The binder, a nanobody, covered a largely acidic surface of the bacterial lysine N-acyltransferase MbtK, where helices, strands and loops presented aspartates and glutamates among aromatic side chains. None of these nanobodies was made or assayed, and all structures and outcomes are predictions.

Target sequence: MGRTVVFRDLQRDDFPLLARWLAEPQVARWWNHAYDEESLEKDFGAAVDGTDPTRLLLAHVDSLEGMPFGLLQHYRFDSYPEYGVELGPLLSVPAGALSIDYLIGESSCRGMGLGAEMIRAGVSDGWAGHPGSDDVIVPVAAGNHASRRALLRAGFREIAWGPLEPDNPIDPPEHVVHGIRRPGLSSRTPTSAASGSRPR

Starting nanobody: EVQLVESGGGLVQAGGSLRLSCAASGFTFSDYRMGWYRQAPGKQRVVVASISRAGRAAYANSVKGRFTISRDNAKNTVYLQMNSLKPEDTAVYYCARLPRRPGQGPNSWGQGTQVTVSS

The two are predicted to dock like this:
């Protein structure tokens, strides 16, 4: 009796739902993203059209029937080289590495283990779409303990830490970088550049 | 509407310096990360430097130690100080507005300013 997460691509007809989710205090706390129509079009429209390579996915439980419960995006670091430059002081990002961002939009779905299931499904989707990628790397604000726990439950390890620009400016800059490697490869952890104490 | 206007490009001898400016309007400048990119003839546009809302700079390896990105939020302006210029720095330089989050590319661009470094 397990739950499975299945995805479909975000479409513009979903923007009202995404706006509602981004306005939720628990989502806004960490995503801190404008949710008016113009902002959503500016920031997500190109990916919906396929002219930006990021994949935007709506997560459903067990089937595509009914309401989605969350959003996951995945992308290659190589598609946005400024992120590799910004992350470089913390670790050497492996060639072809992916990252993900995610939120649980429906409040009734939080605290139920769906975060870890969505992350696992998102990693699998990313690797299916990128056969040459062996790594997924996810920086998370050190104080976002729910996200850090979900990543650990999904099989990620904490592999580096240090300052990055937080999504919400009220947060300290400390982040914990999480990594996971495609199964069946020789174990390899990206090299950490940080030497300080790991954040609590 | 979002507008980004670069200035300060020109012809300079190898070893010289230039300072590029990018005047921003039509948005809350202090809310956005900003970047400098360049495109050499026949090449793809590549990142040179980025700067966070709080002023934290990051640099491509090819320019680290020679270029300095900075911002002045009171003047809605981002700068690129370019020292010890080399012929391979010859390119059109673009200012870009970056989204707050990773996983989205630049969402506004300037028209570019030519930098030519003679040997």
């Amino acid at each position: 009796m397990g739950r499975t997460v299945v995805f479909r691509d975000l479409q513009r007809d979903d923007f009202p739902l995404l706006a509602r989710w981004l306005a939720e205090p628990q989502v806004a706390r960490w995503w801190n993203h404008a949710y008016d129509e113009e902002s959503l079009e500016k920031d997500f429209g190109a990916a919906v059209d396929g002219t930006d390579p990021t994949r935007l996915l709506l997560a459903h439980v067990d089937s595509l029937e009914g309401m989605p419960f969350g959003l996951l995006q995945h992308y290659r670091f190589d598609s946005y080289p400024e992120y590799g430059v910004e992350l470089g002081p913390l670790l050497s990002v492996p060639a072809g590495a992916l990252s993900i961002d995610y939120l649980i939009g429906e409040s009734s779905c939080r605290g139920m283990g769906l975060g870890a299931e969505m992350i696992r499904a998102g990693v699998s989707d990313g690797w299916a779409g990128h056969p040459g990628s062996d790594d997924v790397i996810v920086p998370v604000a050190a104080g976002n303990h729910a996200s850090r726990r979900a990543l650990l439950r999904a099989g990620f390890r904490e592999i580096a830490w240090g300052p990055l620009e937080p999504d919400n400016p009220i947060d300290p800059p400390e982040h914990v970088v999480h990594g996971i490697r495609r199964p069946g490869l020789s174990s390899r952890t990206p090299t950490s550049a940080a030497s300080g104490s790991r954040p609590r | 509407e979002v507008q980004l206007v670069e200035s300060g490009g020109g012809l300079v001898q190898a070893g010289g310096s230039l300072r590029l400016s990018c005047a921003a309007s039509g948005f809350t400048f202090s809310d956005y990360r900003m970047g400098w990119y360049r495109q050499a003839p026949g090449k793809q546009r590549v990142v040179v430097a980025s700067i966070s809302r709080a002023g934290r700079a990051a640099y491509a390896n090819s320019v680290k130690g020679r270029f300095t990105i900075s911002r002045d939020n009171a003047k809605n302006t981002v700068y690129l100080q370019m020292n010890s210029l080399k012929p391979e720095d010859t390119a059109v330089y673009y200012c870009a507005r970056l989204p707050r989050r990773p996983g989205q590319g630049p969402n506004s661009w300037g028209q570019g300013t030519q930098v030519t470094v003679s040997s």

Residues are numbered sequentially along each chain, not by an antibody scheme. In the starting model, the binder's Arg33 in CDR1 paired with target Glu86, and Arg53 in CDR2 with target Glu165, while CDR3 lay against target Trp31, Phe44 and Tyr83. Each candidate was built on the best design so far, called the parent.

## Candidate 1: G103F

G103F was predicted to be tolerated, with no gain, and was not kept. The backbone of this CDR3 glycine had hydrogen-bonded to target Thr54 and Tyr83. Phenylalanine instead rested against target Gln73 and Tyr75, perhaps an even trade of polar bonds for packing.

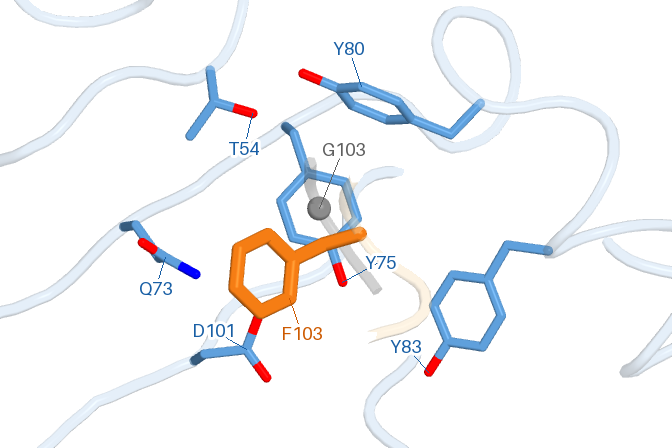
G103F near target Thr54, Gln73, Tyr75 and Tyr83, with the old side chain gray, the new one orange and target residues blue. Here and below, any dashes link polar atoms that lie close in one sampled model; the description keeps to bonds found in a majority of the models.

## Candidate 2: A54H

A54H, in CDR2, left the modelled interface about as good as before, and the parent stayed. Alanine only grazed target Glu165, and histidine only grazed Glu165 and Pro169, suggesting a peripheral position.

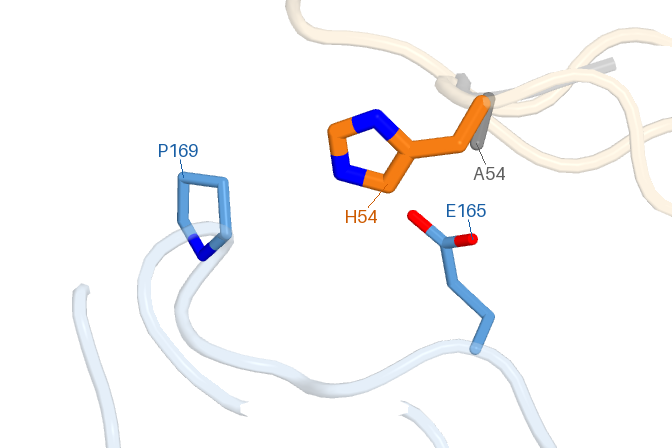
A54H beside target Glu165 and Pro169.

## Candidate 3: R33Y, L98H

With R33Y and L98H, the nanobody was expected to be a weaker binder and was dropped. Arg33 had packed against target Tyr83 besides pairing with Glu86, and Leu98 had leaned on target Glu82. The candidate could not be placed reliably, so the loss of arginine's charge is only a plausible cause.

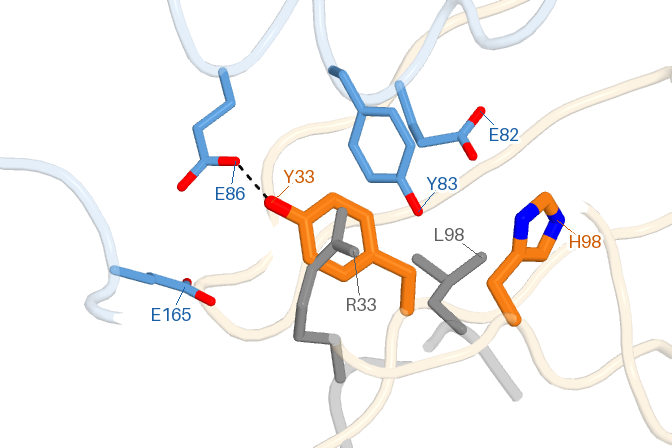
R33Y and L98H with target Glu82, Tyr83 and Glu86.

## Candidate 4: S52R, R101Y, G103D

S52R, R101Y and G103D made binding far less likely, by the model, and were discarded. Ser52 had hydrogen-bonded to target Glu165, and Arg101 had formed salt bridges with target Asp101 and Asp167. No dependable pose emerged. Crowding at position 52 or a new carboxylate facing an acidic surface could have contributed.

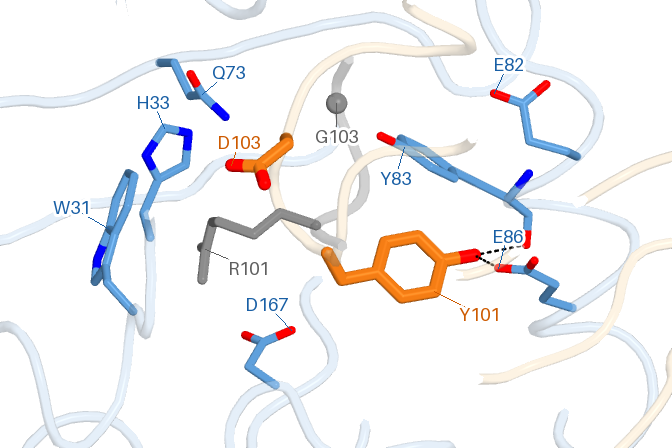
R101Y and G103D with target Trp31, Tyr83 and Asp167.

## Candidate 5: R33L, R101V, G105V

The combination of R33L, R101V and G105V was predicted to bind far more weakly and was not pursued. It removed two arginines that had paired with target acids and enlarged a glycine lying close to target Asp52, Tyr80 and Glu82. Lost charge pairing may have mattered, but the new contacts were too uncertain to read.

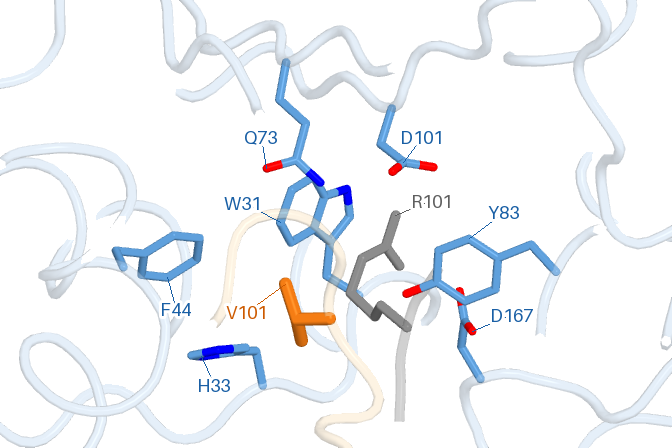
R101V with target Trp31, Asp101 and Asp167.

## Candidate 6: R33W, S52H, P102S

Under R33W, S52H and P102S, the modelled interface deteriorated sharply, so the parent stood. Rings replaced the binder's partners for target Glu86 and Glu165, and serine replaced a proline that had rested on target Tyr83, possibly loosening CDR3. Without a trustworthy pose, these effects could not be separated.

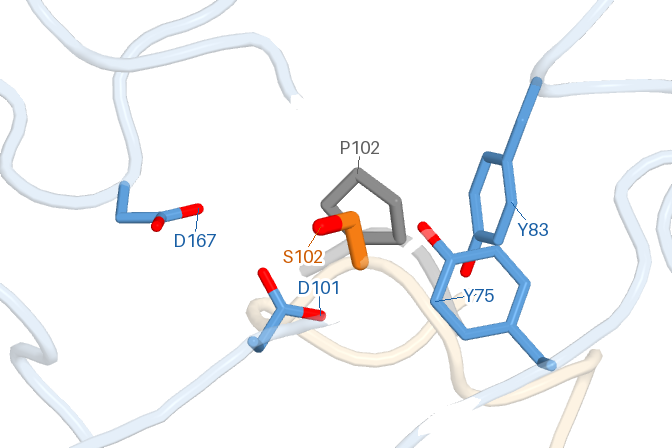
P102S near target Tyr75 and Tyr83.

## Candidate 7: A58S, R100T, R101V

A58S, R100T and R101V were together predicted to be neutral and were not adopted. Ser58 kept alanine's packing against target Val85 and Glu86, while Thr100 lost a hydrogen bond to the target's Asn32 backbone. Val101 gave up both salt bridges but packed against target Trp31 and His33. A new salt bridge from binder Arg56 to target Glu165 may have compensated.

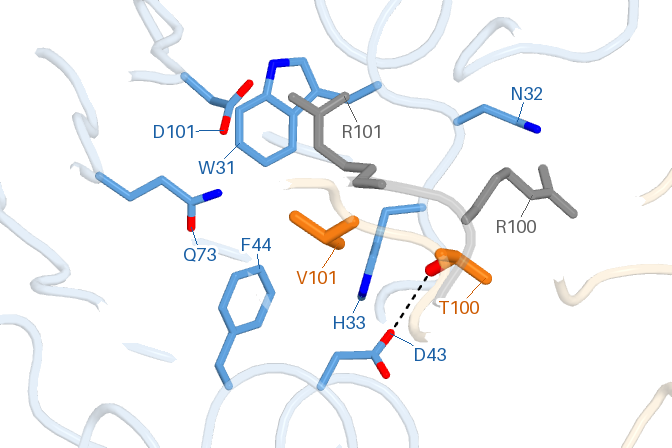
R101V and R100T with target Trp31, Asn32 and His33.

## Candidate 8: R53K, R101N

R53K with R101N was about as likely to bind as the parent, by the model, and did not replace it. Lys53 kept a hydrogen bond to the target's Asp167 backbone but lost the Glu165 salt bridge. Asn101 settled against target Trp31 and His33, again suggesting that this parent could spare the charge of Arg101.

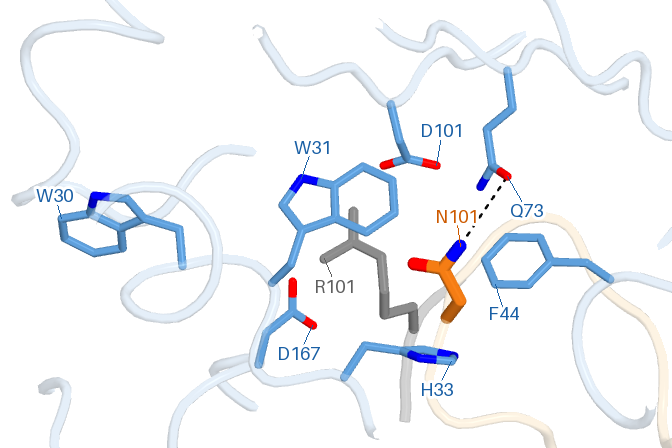
R101N with target Trp31, His33 and Asp167.

## Candidate 9: R33Y, R100K, N107D

R33Y, R100K and N107D were predicted to be severely damaging and were left behind. The model found no convincing placement. Besides removing Arg33, the mutations put a carboxylate where Asn107 had hydrogen-bonded to target Asp43, which could have caused repulsion.

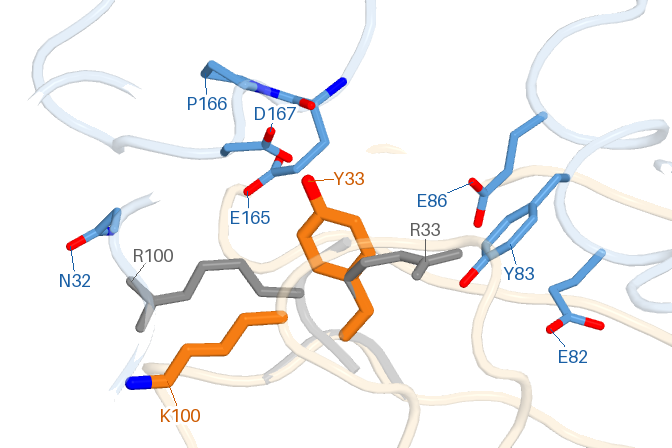
R33Y and R100K, overlaid on the parent's pose, with target Asn32, Tyr83 and Glu86.

## Candidate 10: R33Y, G103L

Carrying R33Y and G103L, this candidate was predicted to bind more weakly and was set aside. Its pose was unresolved. Since position 103 had accepted phenylalanine, suspicion fell more on losing the salt bridge to target Glu86 than on leucine's bulk.

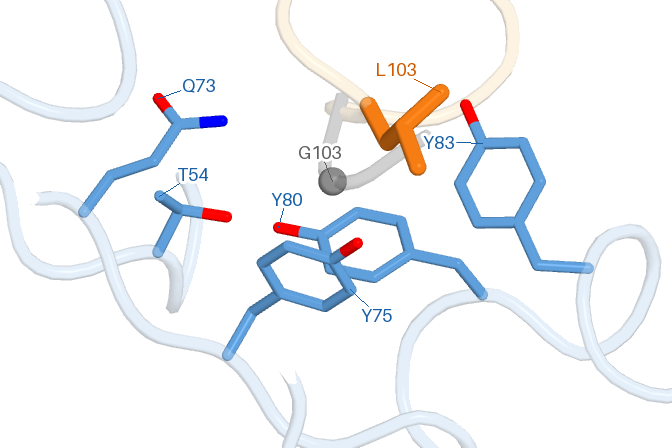
G103L near target Thr54, Gln73 and Tyr83.

## Candidate 11: N107Y

N107Y greatly improved the modelled interface, and this candidate became the parent. Tyrosine preserved this CDR3 position's packing against target Lys42 and its hydrogen bond to Asp43, and added packing against Asp43. The ring probably helped by covering more surface while still offering a polar tip. Elsewhere, binder Tyr32 gained a hydrogen bond to target Lys42, and binder Arg100 bonded to the backbones of target Trp31 and Asp167.

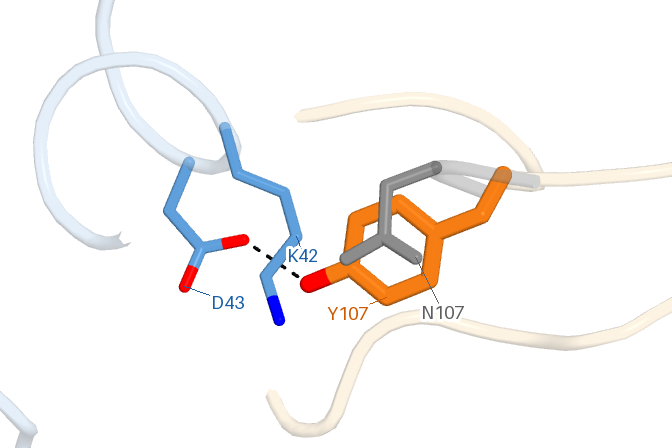
N107Y beside target Lys42 and Asp43.

## Candidate 12: R100F, G103A, Q104G

R100F, G103A and Q104G were expected to give a much weaker binder and were rejected. In the new parent, Arg100 had bonded to three target backbone positions and paired with Asp167, which phenylalanine merely brushed. Ala103 packed against target Thr54, Gly104 made little contact, and binder Tyr32 and Gly105 lost hydrogen bonds. The thinner polar network was a likely cause.

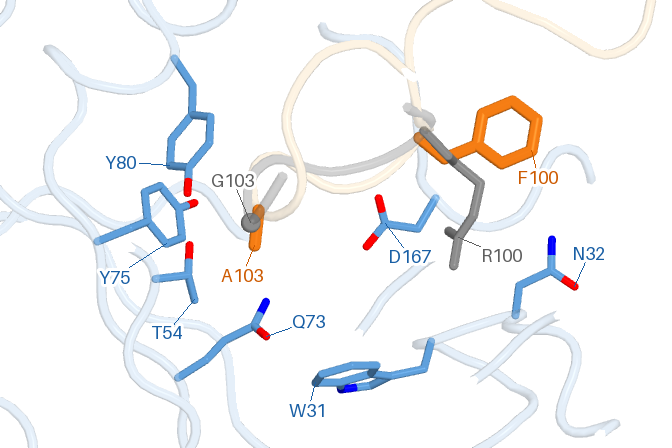
G103A and R100F with target Trp31, Asn32, Thr54 and Asp167.

## Candidate 13: Y32F, R56I

Y32F and R56I were predicted to be damaging and were not retained. Lacking the hydroxyl, Phe32 in CDR1 could not hydrogen-bond to target Lys42. Ile56 in CDR2 lost the longer arginine's packing against target Pro163 and Leu164. Either loss could explain the result.

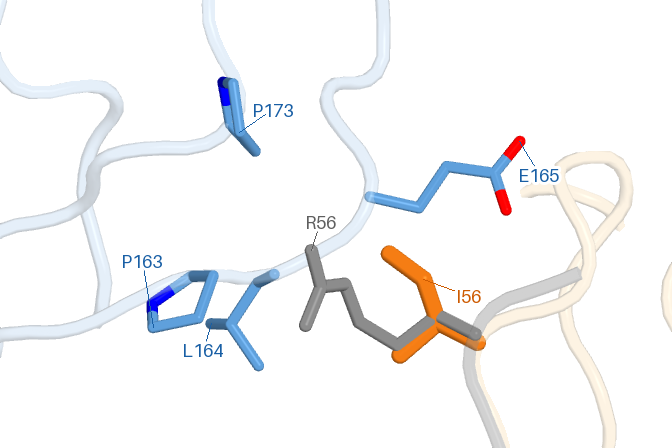
R56I near target Pro163, Leu164 and Glu165.

## Candidate 14: R100K, P102W

With R100K and P102W, the nanobody was predicted to bind more tightly and took over as parent. Proline had packed against target Tyr75 and Tyr83. Tryptophan kept Tyr83, reached Phe77, Leu87 and Pro139, and hydrogen-bonded to Glu86. Lys100 retained only the bond to target Asn32, while the backbones of binder Gly103 and Gln104 gained bonds to target Tyr83. The additions apparently outweighed the losses.

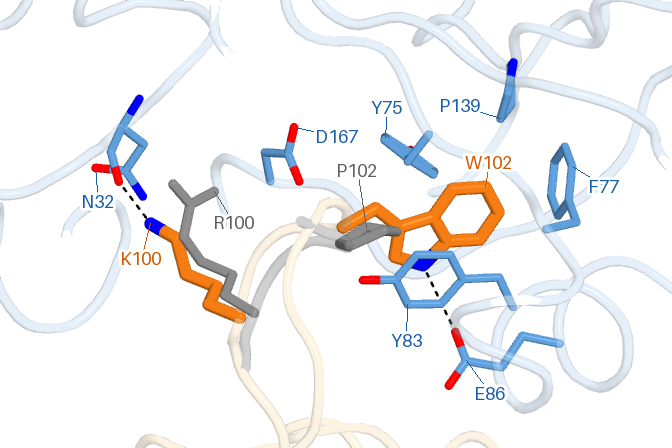
P102W and R100K with target Asn32, Phe77, Tyr83, Glu86 and Pro139.

## Candidate 15: R101H, G103A

After R101H and G103A, the modelled interface deteriorated, and neither was carried forward. His101 hydrogen-bonded to target Asn32 and Asp167 but lacked arginine's two salt bridges. Ala103 lost glycine's bond to target Thr54. Backbone bonds from binder Trp102 and Gly105 also disappeared, suggesting a less well seated loop.

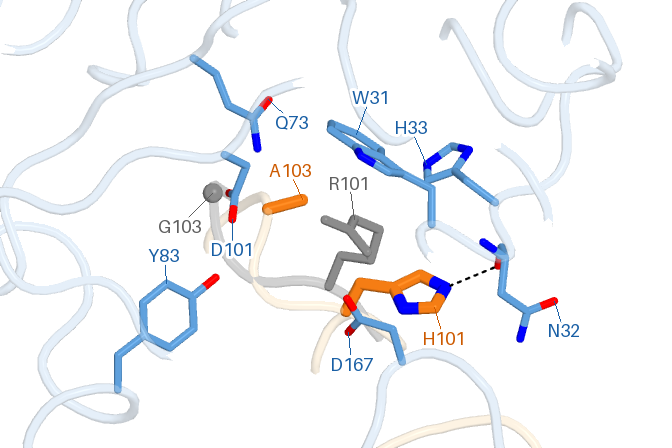
R101H and G103A with target Asn32, Tyr83, Asp101 and Asp167.

## Candidate 16: G103F, Q104I

G103F paired with Q104I was less likely to bind, by the model, so the parent remained. Phe103 reached target Trp31, Phe44 and Gln73, but Ile104 lost glutamine's hydrogen bonds to target Lys42 and Tyr83. The binder shifted, and its Trp102 parted from target Phe77 and Glu86, perhaps costing more than the new packing returned.

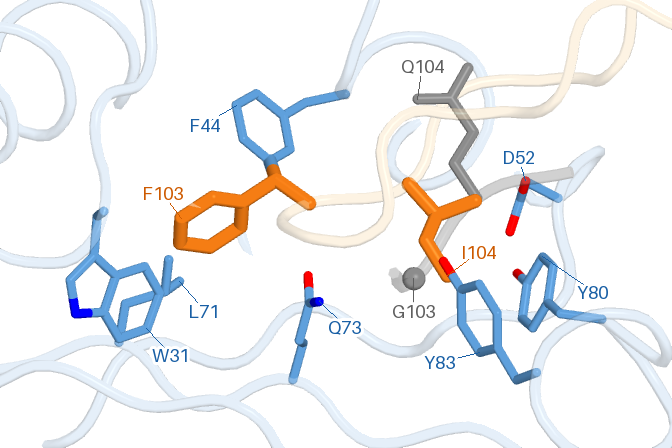
Q104I and G103F with target Trp31, Phe44, Gln73 and Tyr83.

## Candidate 17: S52A, W102P, Q104W

S52A, W102P and Q104W were predicted to be advantageous, and all were kept. Trp104 packed against target Trp31, His33, Asp43 and Phe44 and hydrogen-bonded to Gln73, replacing glutamine's mostly polar contacts. The restored Pro102 lay against target Tyr75, Tyr80 and Tyr83, and Ala52 still touched target Glu165 without serine's hydrogen bond. An indole plausibly suited the target's aromatic cluster, although Q104W was never tried alone.

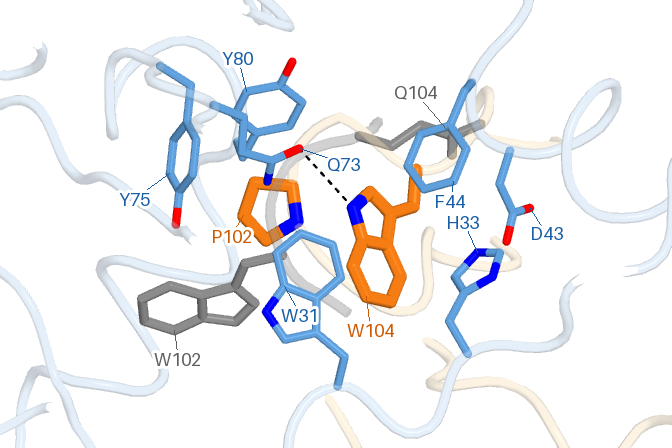
W102P and Q104W with target Trp31, His33, Phe44, Gln73 and Tyr75.

## The resulting design

Candidate 17 was the best overall and was expected to be a far stronger binder than the start, from which it differed by S52A, R100K, Q104W and N107Y.

Final sequence: EVQLVESGGGLVQAGGSLRLSCAASGFTFSDYRMGWYRQAPGKQRVVVASIARAGRAAYANSVKGRFTISRDNAKNTVYLQMNSLKPEDTAVYYCARLPKRPGWGPYSWGQGTQVTVSS

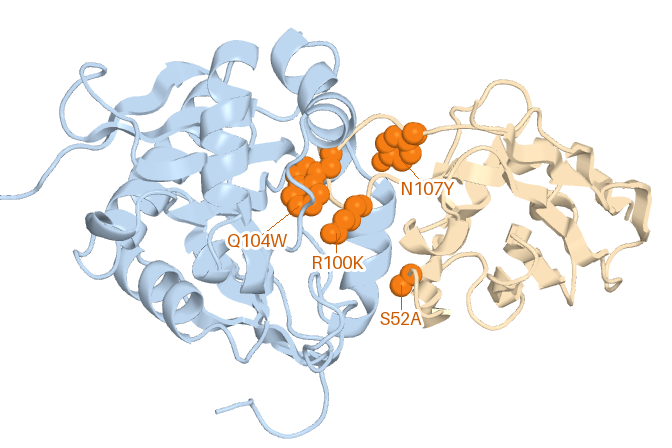
The whole final complex, with the target pale blue, the binder pale orange and side chains that differ from the start as orange spheres.

## What MbtK wanted from a binder

The predictions favored CDR3 aromatics that could both pack and hydrogen-bond. The clearest case was Tyr107, which ended up against target Tyr80 and Glu82. Tryptophan at 102 or 104 also accompanied gains, the best arrangement being Trp104 with Pro102.

Around these, the models favored arginines facing target acids: Arg33 with Glu82 and Glu86, Arg53 with Glu165, and Arg101 with Asp101 and Asp167. The latter two were replaceable in some combinations, whereas every candidate lacking Arg33 fared worse, though each carried other mutations. Hydroxyls on binder Tyr32, Tyr37 and Ser50 supplied further hydrogen bonds.

On the evidence of combined mutations only, the predictions argued against replacing Arg33, and against bulk at binder position 52, acids at 103 or 107, phenylalanine at 100, and glycine or isoleucine at 104.